Target, the UPF0178 protein BM613_11130 from Sulfoacidibacillus (possibly one domain of it): MRIWVDADACPRGALAIIKEQAMLHGIEITTVSNYNHDLQGSNHLTVDASAQAADMAIVSRMIKGDLVITQDYGLAALALARQGMAISPMGQEFTPQNIDHLLTMRAINAKVRRSSKHAKIRGPSARTREDDLNFQHTLIEVLLRMKSAD

Starting design, a 91-residue minibinder: MNAIEQLRELEEVLDSDPDAEYLRERYSEFFDFFAGQLSSGDYDDDEDLRSRLRFLIAFLAKFEDDPTPPSDEFIEVFRSQIESLKERLSQ

Predicted complex (target, then binder):
């Protein structure tokens, strides 16, 4: 079992937490980034610059019970369909139910943007220390489940 | 148009070589349709079918997020998901 990190969108604070916790739990990490983005790590996969290359590299290589760290709920949905787990760097665990909700909200927001020149989707706030603590808490809980499911 | 007919149209779009703007608009329309299918309640009792729809919808979402043409590998996985979903809906 291993942790897959979508490193192109993973904050440095979250990556540090992932590295520390994976070492403590004896779990391998593979970071994945596109051609124009290198990250230091023990295991790294550099992929083409296409937006889907990282997603495909993770989805094609992951096995049941692997964990994916991503802000992209599309990749999270793909990971869940492969019987893996997914969490965001903000500390949200993705489940089938909340993924269904997020995909529905994406469709609604896309329709609003196409039908209105005023519609805007507010981006995420700057990352805080509370975000780091929330992420760490969620990550530890998931890692304990990964080890006990073995 | 029913879900099987939508899947056949999606296959036709994949088999064509449209410009990127047309492709993005068509994928957005398919995304809206299949996201609606997932939320409809019609498939609530079949988690395998819901999982397949979720996978398809997630693939469609990736096209809308990125105007870059998808890779051949991504497209082949996508075709396989479409075919699998058509088989399940036809049972």
């Amino acid at each position: 079992m291993r942790i897959w990190v979508d490193a192109d969108a993973c904050p440095r604070g979250a990556l540090a937490i992932i590295k520390e916790q994976a070492m403590l739990h004896g779990i391998e990490i593979t970071t994945v980034s596109n051609y124009n983005h290198d990250l230091q790590g023990s295991n790294h996969l550099t992929v083409d610059a296409s937006a889907q290359a990282a997603d495909m590299a993770i989805v094609s290589r992951m096995i049941k019970g692997d964990l994916v760290i991503t802000q992209d709920y599309g990749l999270a949905a793909l990971a869940l369909a492969r019987q893996g787990m997914a969490i965001s760097p903000m500390g949200q665990e993705f489940t089938p139910q909340n993924i269904d909700h997020l995909l529905t909200m994406r469709a609604i927001n896309a329709k609003v943007r196409r039908s209105s020149k005023h519609a805007k989707i507010r981006g995420p706030s700057a990352r805080t220390r509370e975000d780091d603590l929330n992420f760490q808490h969620t990550l530890i809980e998931v890692l304990l489940r990964m080890k006990s499911a073995d | 148009m029913n879900a099987i007919e939508q899947l056949r149209e999606l296959e036709e779009v994949l088999d064509s070589d449209p410009d990127a703007e047309y492709l993005r608009e068509r994928y957005s329309e398919f995304f809206d349709f299949f996201a609606g299918q997932l939320s409809s309640g019609d498939y609530d009792d079949d988690e395998d079918l819901r999982s397949r729809l979720r996978f398809l919808i997630a693939f469609l979402a990736k096209f809308e997020d990125d105007p870059t043409p998808p890779s051949d590998e991504f497209i082949e996985v996508f075709r396989s998901q479409i075919e699998s979903l058509k088989e399940r809906l036809s049972q």

The target site was mostly helical. On one side lay Met56, Val59, Leu78 and Ala81, with the acidic Asp55 and Asp72 nearby. On the other, a helix presented Asp100, Leu103, Thr104, Arg106, Ala107 and Arg114. The starting binder laid its helix 3 across the site, while helix 2 met the target's Asp100 to Arg114 stretch and helix 4 rested on its Met56. All structures and effects described here were computed, with each outcome resting on how a prediction model rated the interface, and none was measured. Each candidate was made from the best design so far, the incumbent, and compared with it.

The first candidate, D32Q, was predicted to improve binding. In binder helix 2, Asp32 had formed a salt bridge with the target's Arg114. Gln32 instead packed against target Ala107 and hydrogen-bonded to its backbone. Glutamine is longer and, unlike aspartate, can donate a hydrogen bond, so a close fit to the target helix may have been worth more than the ion pair. Elsewhere, binder Phe55 slipped off target Val59 and binder Lys62 packed less closely on target Asp55. This candidate became the incumbent.

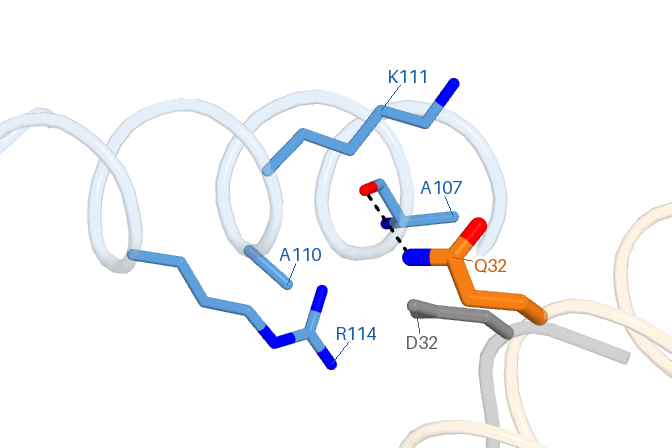
Close-up of D32Q with the old side chain in gray, the new one in orange, and target Ala107, Ala110, Lys111 and Arg114 in blue. Each close-up shows one of several predicted models, with close polar atoms joined by dashes; a bond that most other predictions lack is treated as absent in the text.

With K62A, predicted affinity was lower. Lys62, in binder helix 3, had made salt bridges to the target's Asp55 and Asp72. The alanine variant could not be placed on the target with confidence, so its contacts were unknown. A methyl group can neither reach those carboxylates nor offset their charge, which probably explained the loss. Lys62 was retained.

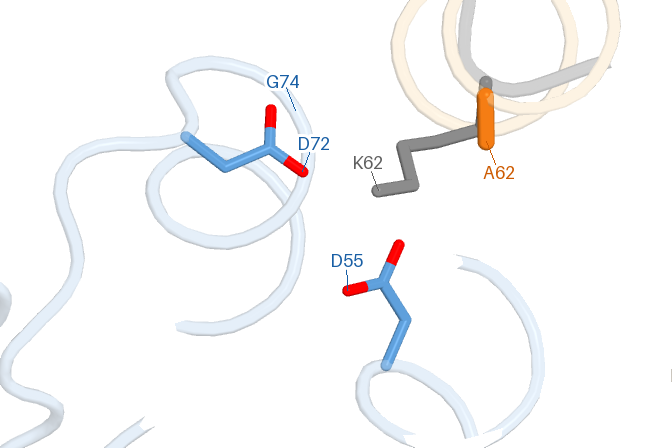
Close-up of K62A with target Asp55, Asp72 and Gly74.

L38I/F74Y was disfavored by the calculation. Binder Leu38, in helix 2, had lain against target Asp100, and binder Phe74, in helix 4, against target Gln52 and Met56. No reliable model of the new complex emerged. Isoleucine branches close to the backbone and fits a helix less comfortably than leucine, while tyrosine adds a hydroxyl that needs room and a partner. Either could have been responsible, and neither was kept.

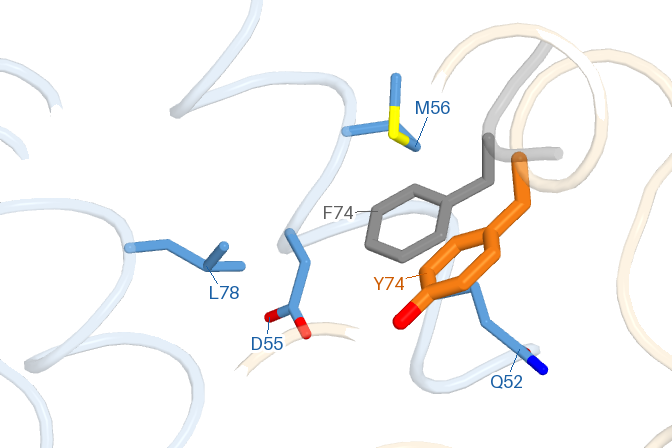
Close-up of F74Y with target Gln52, Asp55, Met56 and Leu78.

The calculation also disfavored F31M/F55Y/E64K. In the incumbent, Phe31 of helix 2 had covered target Arg106 and Ala107. In helix 3, Phe55 had packed on target Leu78 and Ala81, and Glu64 had paired with target Arg106. The candidate's binding mode was too uncertain to interpret. Chemically, it removed a flat ring, brought a hydroxyl to a nonpolar patch, and put a positive charge beside an arginine. These possible costs could not be separated, and the incumbent stayed.

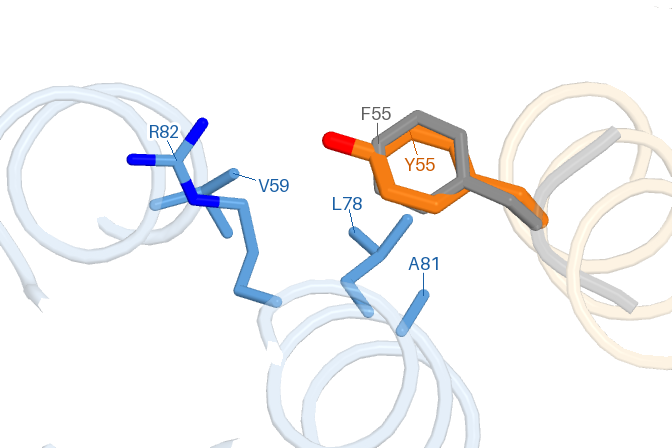
Close-up of F55Y with target Val59, Leu78, Ala81 and Arg82.

F59K/D66G was predicted to impair binding severely. Binder Phe59, in helix 3, had rested on target Leu78, and Asp66, in the following loop, on target Gln52. Again the model found no convincing placement. Lysine at position 59 would have put a charge against a hydrophobic side chain, a plausible cause, although glycine could also have loosened the loop. The pair was discarded.

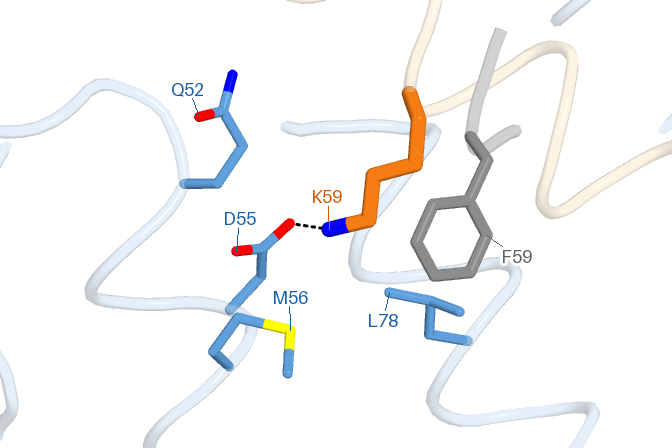
Close-up of F59K with target Gln52, Asp55, Met56 and Leu78.

Predicted affinity was higher with A61M. Ala61, in binder helix 3, had touched only target Arg106, to which its backbone also hydrogen-bonded. Met61 lacked that bond but packed on target Tyr73 and Leu103 as well as Arg106. The long, flexible side chain apparently filled nonpolar space that alanine had left open.

The surrounding contacts shifted too. Binder Phe55 regained target Val59, and binder Phe63 met target Gln52 and Met56. Meanwhile the binder's Phe59, Glu73 and Phe74 drew away from the target's Leu78, Met56 and Gln52, respectively. Met61 was carried forward alongside Gln32.

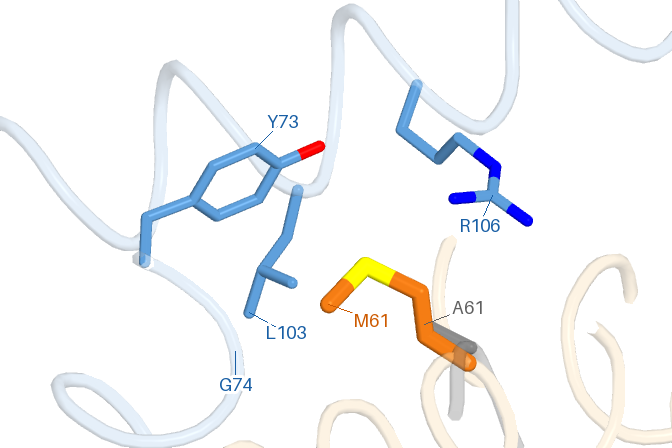
Close-up of A61M with target Tyr73, Gly74, Leu103 and Arg106.

S51N/F63A/D66G was favored by the calculation. In binder helix 3, Ser51 had grazed target Ala81, and Asn51 brushed Leu80 and Gln83 as well. Binder Phe63 had packed on target Gln52 and Met56, while Asp66 had touched Ala51 and Gln52 and hydrogen-bonded to the Ala51 backbone. Ala63 and Gly66 kept only faint contact with Gln52.

These local changes did not explain a gain, but the smaller residues may have let the binder settle differently. Its Phe59 now packed on target Met56 and Leu78, and its Glu73 hydrogen-bonded to target Ser60, although its Phe74 left target Val59. All three substitutions entered the incumbent, with no way to credit any one. Since Gly66 was acceptable here, Lys59 became the likelier cause of the earlier F59K/D66G result.

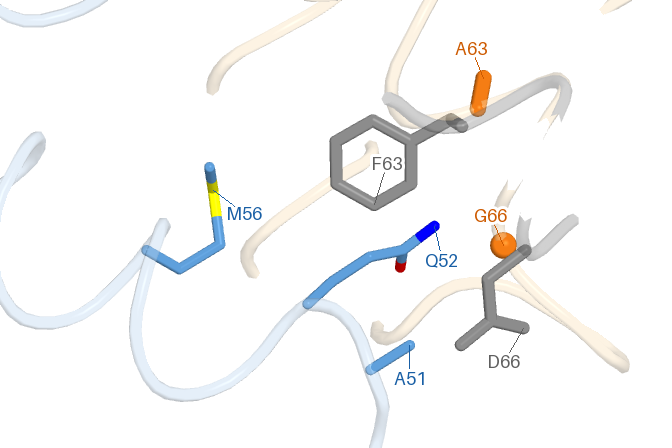
Close-up of D66G and F63A with target Ala51, Gln52 and Met56.

The next candidate, S39N/F59M, was predicted to be helpful. Ser39, in binder helix 2, had only just reached target Thr104, whereas the longer Asn39 formed a hydrogen bond with it. Binder Met59 packed on target Met56 and Leu78, as Phe59 had. Position 59 therefore seemed to call for nonpolar character without needing a ring. The gain could have come from the new hydrogen bond, from methionine's more adaptable shape, or from both, and both substitutions were kept.

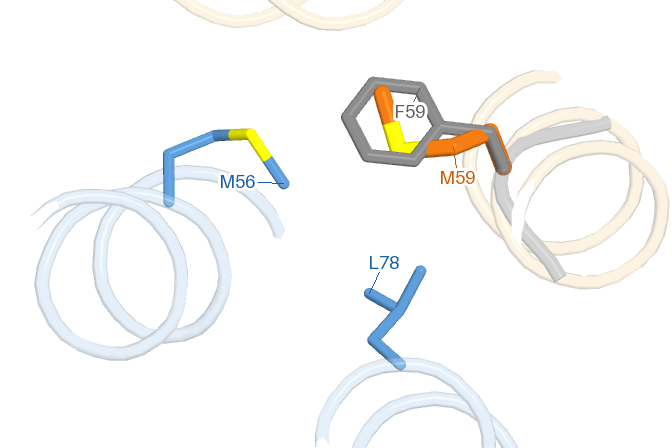
Close-up of F59M with target Met56 and Leu78.

For E29D/F31H/K62F, predicted affinity was far lower. In binder helix 2, Asp29 gained a salt bridge to target Lys111, where Glu29 had had no lasting contact. His31 kept the packing of Phe31 on target Arg106 and Ala107 and added a hydrogen bond to the Leu103 backbone. Binder Phe62 preserved a backbone hydrogen bond to target Gln52 and packed on Asp55, Gly74 and Leu78, but the lysine's salt bridges to Asp55 and Asp72 were gone.

Binder Gln32 also lost its hold on target Ala107, and binder Met59 left target Met56. In light of K62A, covering an acidic patch with an uncharged ring was the most plausible cost, though it was not isolated. The incumbent was unchanged.

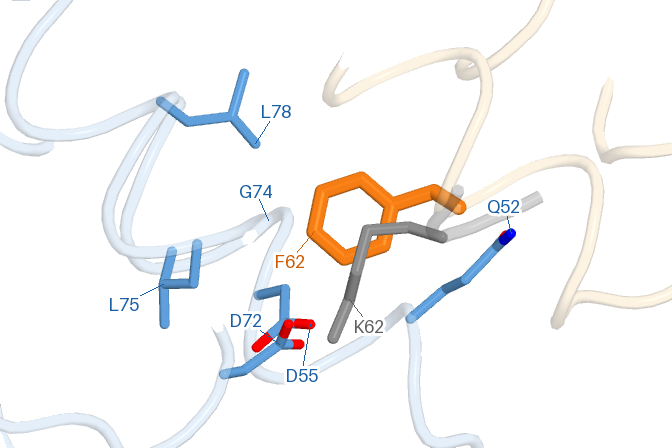
Close-up of K62F with target Gln52, Asp55, Asp72, Gly74, Leu75 and Leu78.

V77I was predicted to be harmless, with no clear benefit. In binder helix 4, valine and isoleucine both packed on target Met56. The extra carbon found no new partner, consistent with either branched side chain serving equally well. The incumbent kept Val77.

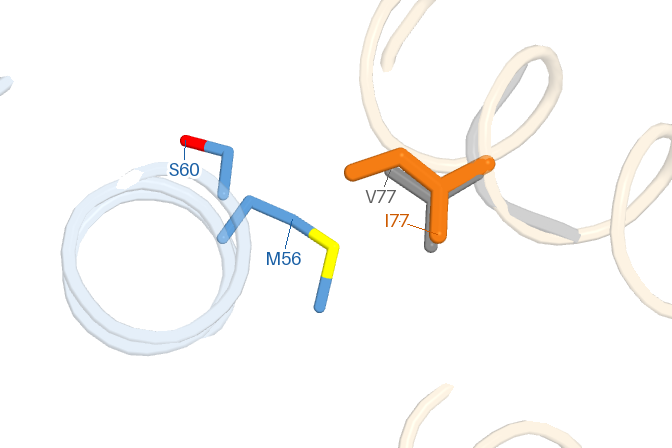
Close-up of V77I with target Met56 and Ser60.

E11Y/A35V/V77I was predicted to improve binding. Position 11, in binder helix 1, had no stable target contact as either glutamate or tyrosine. In helix 2, Ala35 had scarcely met target Ala107, whereas Val35 packed against it, and binder Ile77 again lay on target Met56. Because V77I alone had changed little, valine closing a small gap was the simplest inference, but an indirect effect of Tyr11 or of the combination remained possible. All three were carried forward.

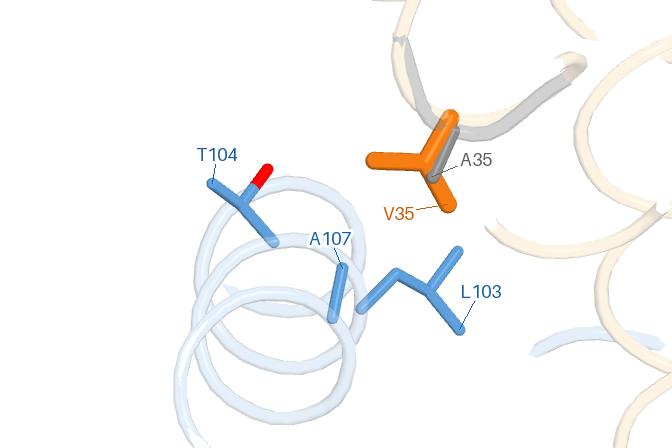
Close-up of A35V with target Leu103, Thr104 and Ala107.

P69G left predicted affinity about the same. Neither proline nor glycine at this binder loop position engaged the target consistently. Binder Ser28 lost a hydrogen bond to target Arg114, and binder Pro67 came away from target Gln52, suggesting that these peripheral contacts mattered little. The substitution was not adopted.

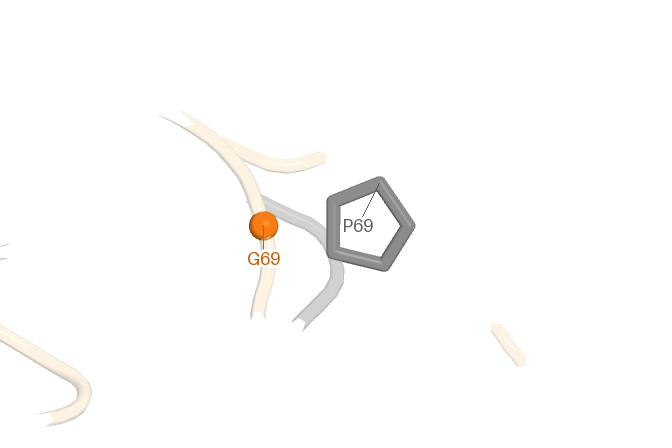
Close-up of P69G, with no target residue near enough to be drawn.

The calculation was indifferent to S84E. This position in binder helix 4 had no persistent contact before or after, so the added charge presumably had nothing on the target to attract or repel. Ser84 remained.

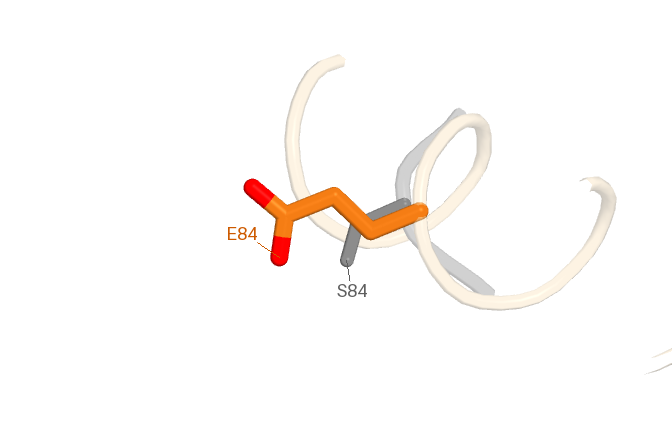
Close-up of S84E, which lay too far from the target for any of its residues to be drawn.

I57A was predicted to be roughly neutral. Ile57, in binder helix 3, had packed on target Leu103, which Ala57 only skimmed. However, binder Phe31 and Val35 now packed on Leu103, and Val35 also reached target Thr104, while binder Gln32 lost its hydrogen bond to the Ala107 backbone. The neighbors may have compensated for the missing bulk. With no net gain, Ile57 stayed.

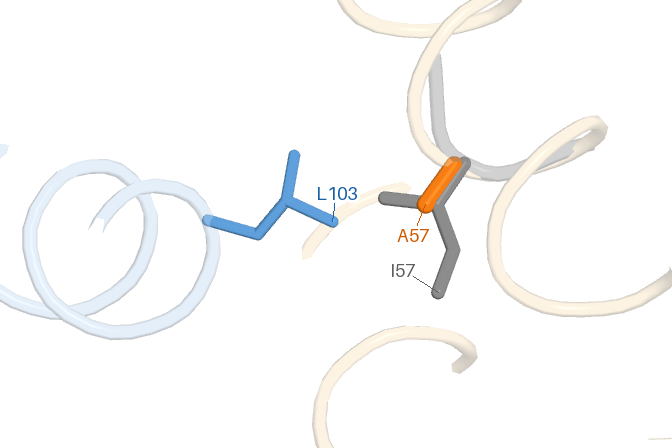
Close-up of I57A with target Leu103.

Predicted affinity also held steady with S28A. Ser28, in binder helix 2, had hydrogen-bonded to target Arg114, and alanine made only glancing contact. As with P69G, losing this bond had little apparent cost, perhaps because water competes well at the rim of an interface. The incumbent stood.

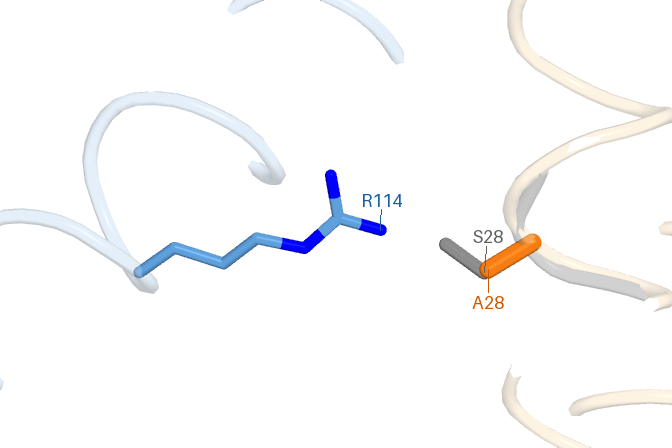
Close-up of S28A with target Arg114.

N2S/M61A/K62Y was predicted to be very harmful. Position 2, at the binder's N-terminus, stayed clear of the target with either residue. Returning binder Met61 to alanine gave up target Tyr73 and Leu103, leaving only Arg106 and undoing a substitution that had been favored on its own. Binder Tyr62 packed broadly on target Gln52, Asp55, Met56, Gly74, Leu75 and Leu78, and hydrogen-bonded to Asp55 and Asp72. Yet a neutral hydroxyl cannot balance their charge as lysine did. The changes at 61 and 62 probably both contributed, and the candidate was dropped.

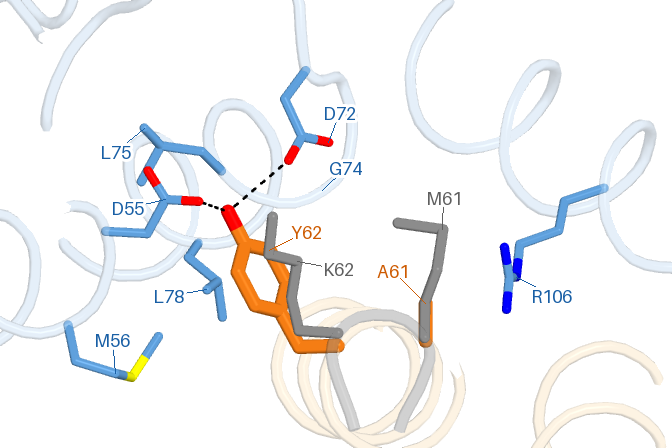
Close-up of K62Y and M61A with target Asp55, Met56, Asp72, Gly74, Leu75, Leu78 and Arg106.

The best design overall combined D32Q, A61M, S51N/F63A/D66G, S39N/F59M and E11Y/A35V/V77I. Its interface was modelled with confidence, and its predicted binding was far better than that of the starting design.

Final design: MNAIEQLRELYEVLDSDPDAEYLRERYSEFFQFFVGQLNSGDYDDDEDLRNRLRFLIAMLMKAEDGPTPPSDEFIEIFRSQIESLKERLSQ

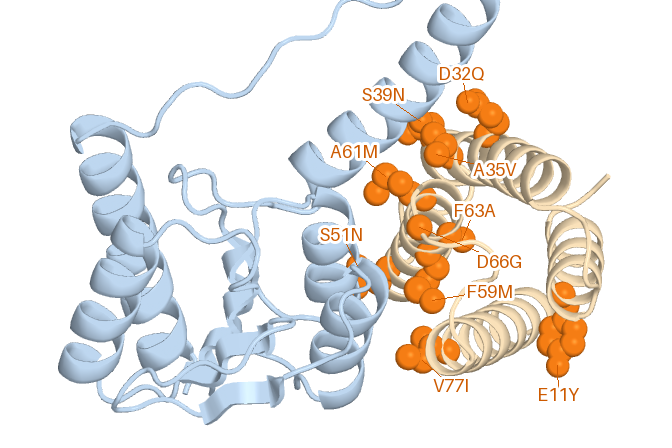
The whole final complex, with the target in pale blue, the binder in pale orange, and side chains that differ from the start as orange spheres.

For this target, the predictions favored an interface centered on binder helix 3, with lysine at 62 facing target Asp55 and Asp72, and methionine at 61 filling the space among target Tyr73, Leu103 and Arg106. Binder position 59 suited a nonpolar side chain against target Met56 and Leu78. Beside it, Phe55 covered the target's Val59, Leu78 and Ala81, while Phe74 and a valine or isoleucine at 77 covered Met56. The final model also paired binder Arg50 and Arg54 with target Asp100, and binder Glu64 and Asp65 with target Arg106, though none of these was tested alone.

In binder helix 2, the predictions favored glutamine at 32 against target Ala107. Val35 and Asn39 fitted target Ala107 and Thr104, but were supported only in combinations, as were the small residues at 63 and 66. Single changes at binder positions 28, 57, 69 and 84 made little difference. The predictions argued most clearly against removing the positive charge at 62, even for an aromatic ring with broader packing, and against shrinking Met61. More tentatively, they disfavored a charge at 59, and they left replacements of Phe31, Leu38, Phe55, Glu64 and Phe74 suspect as parts of disfavored combinations.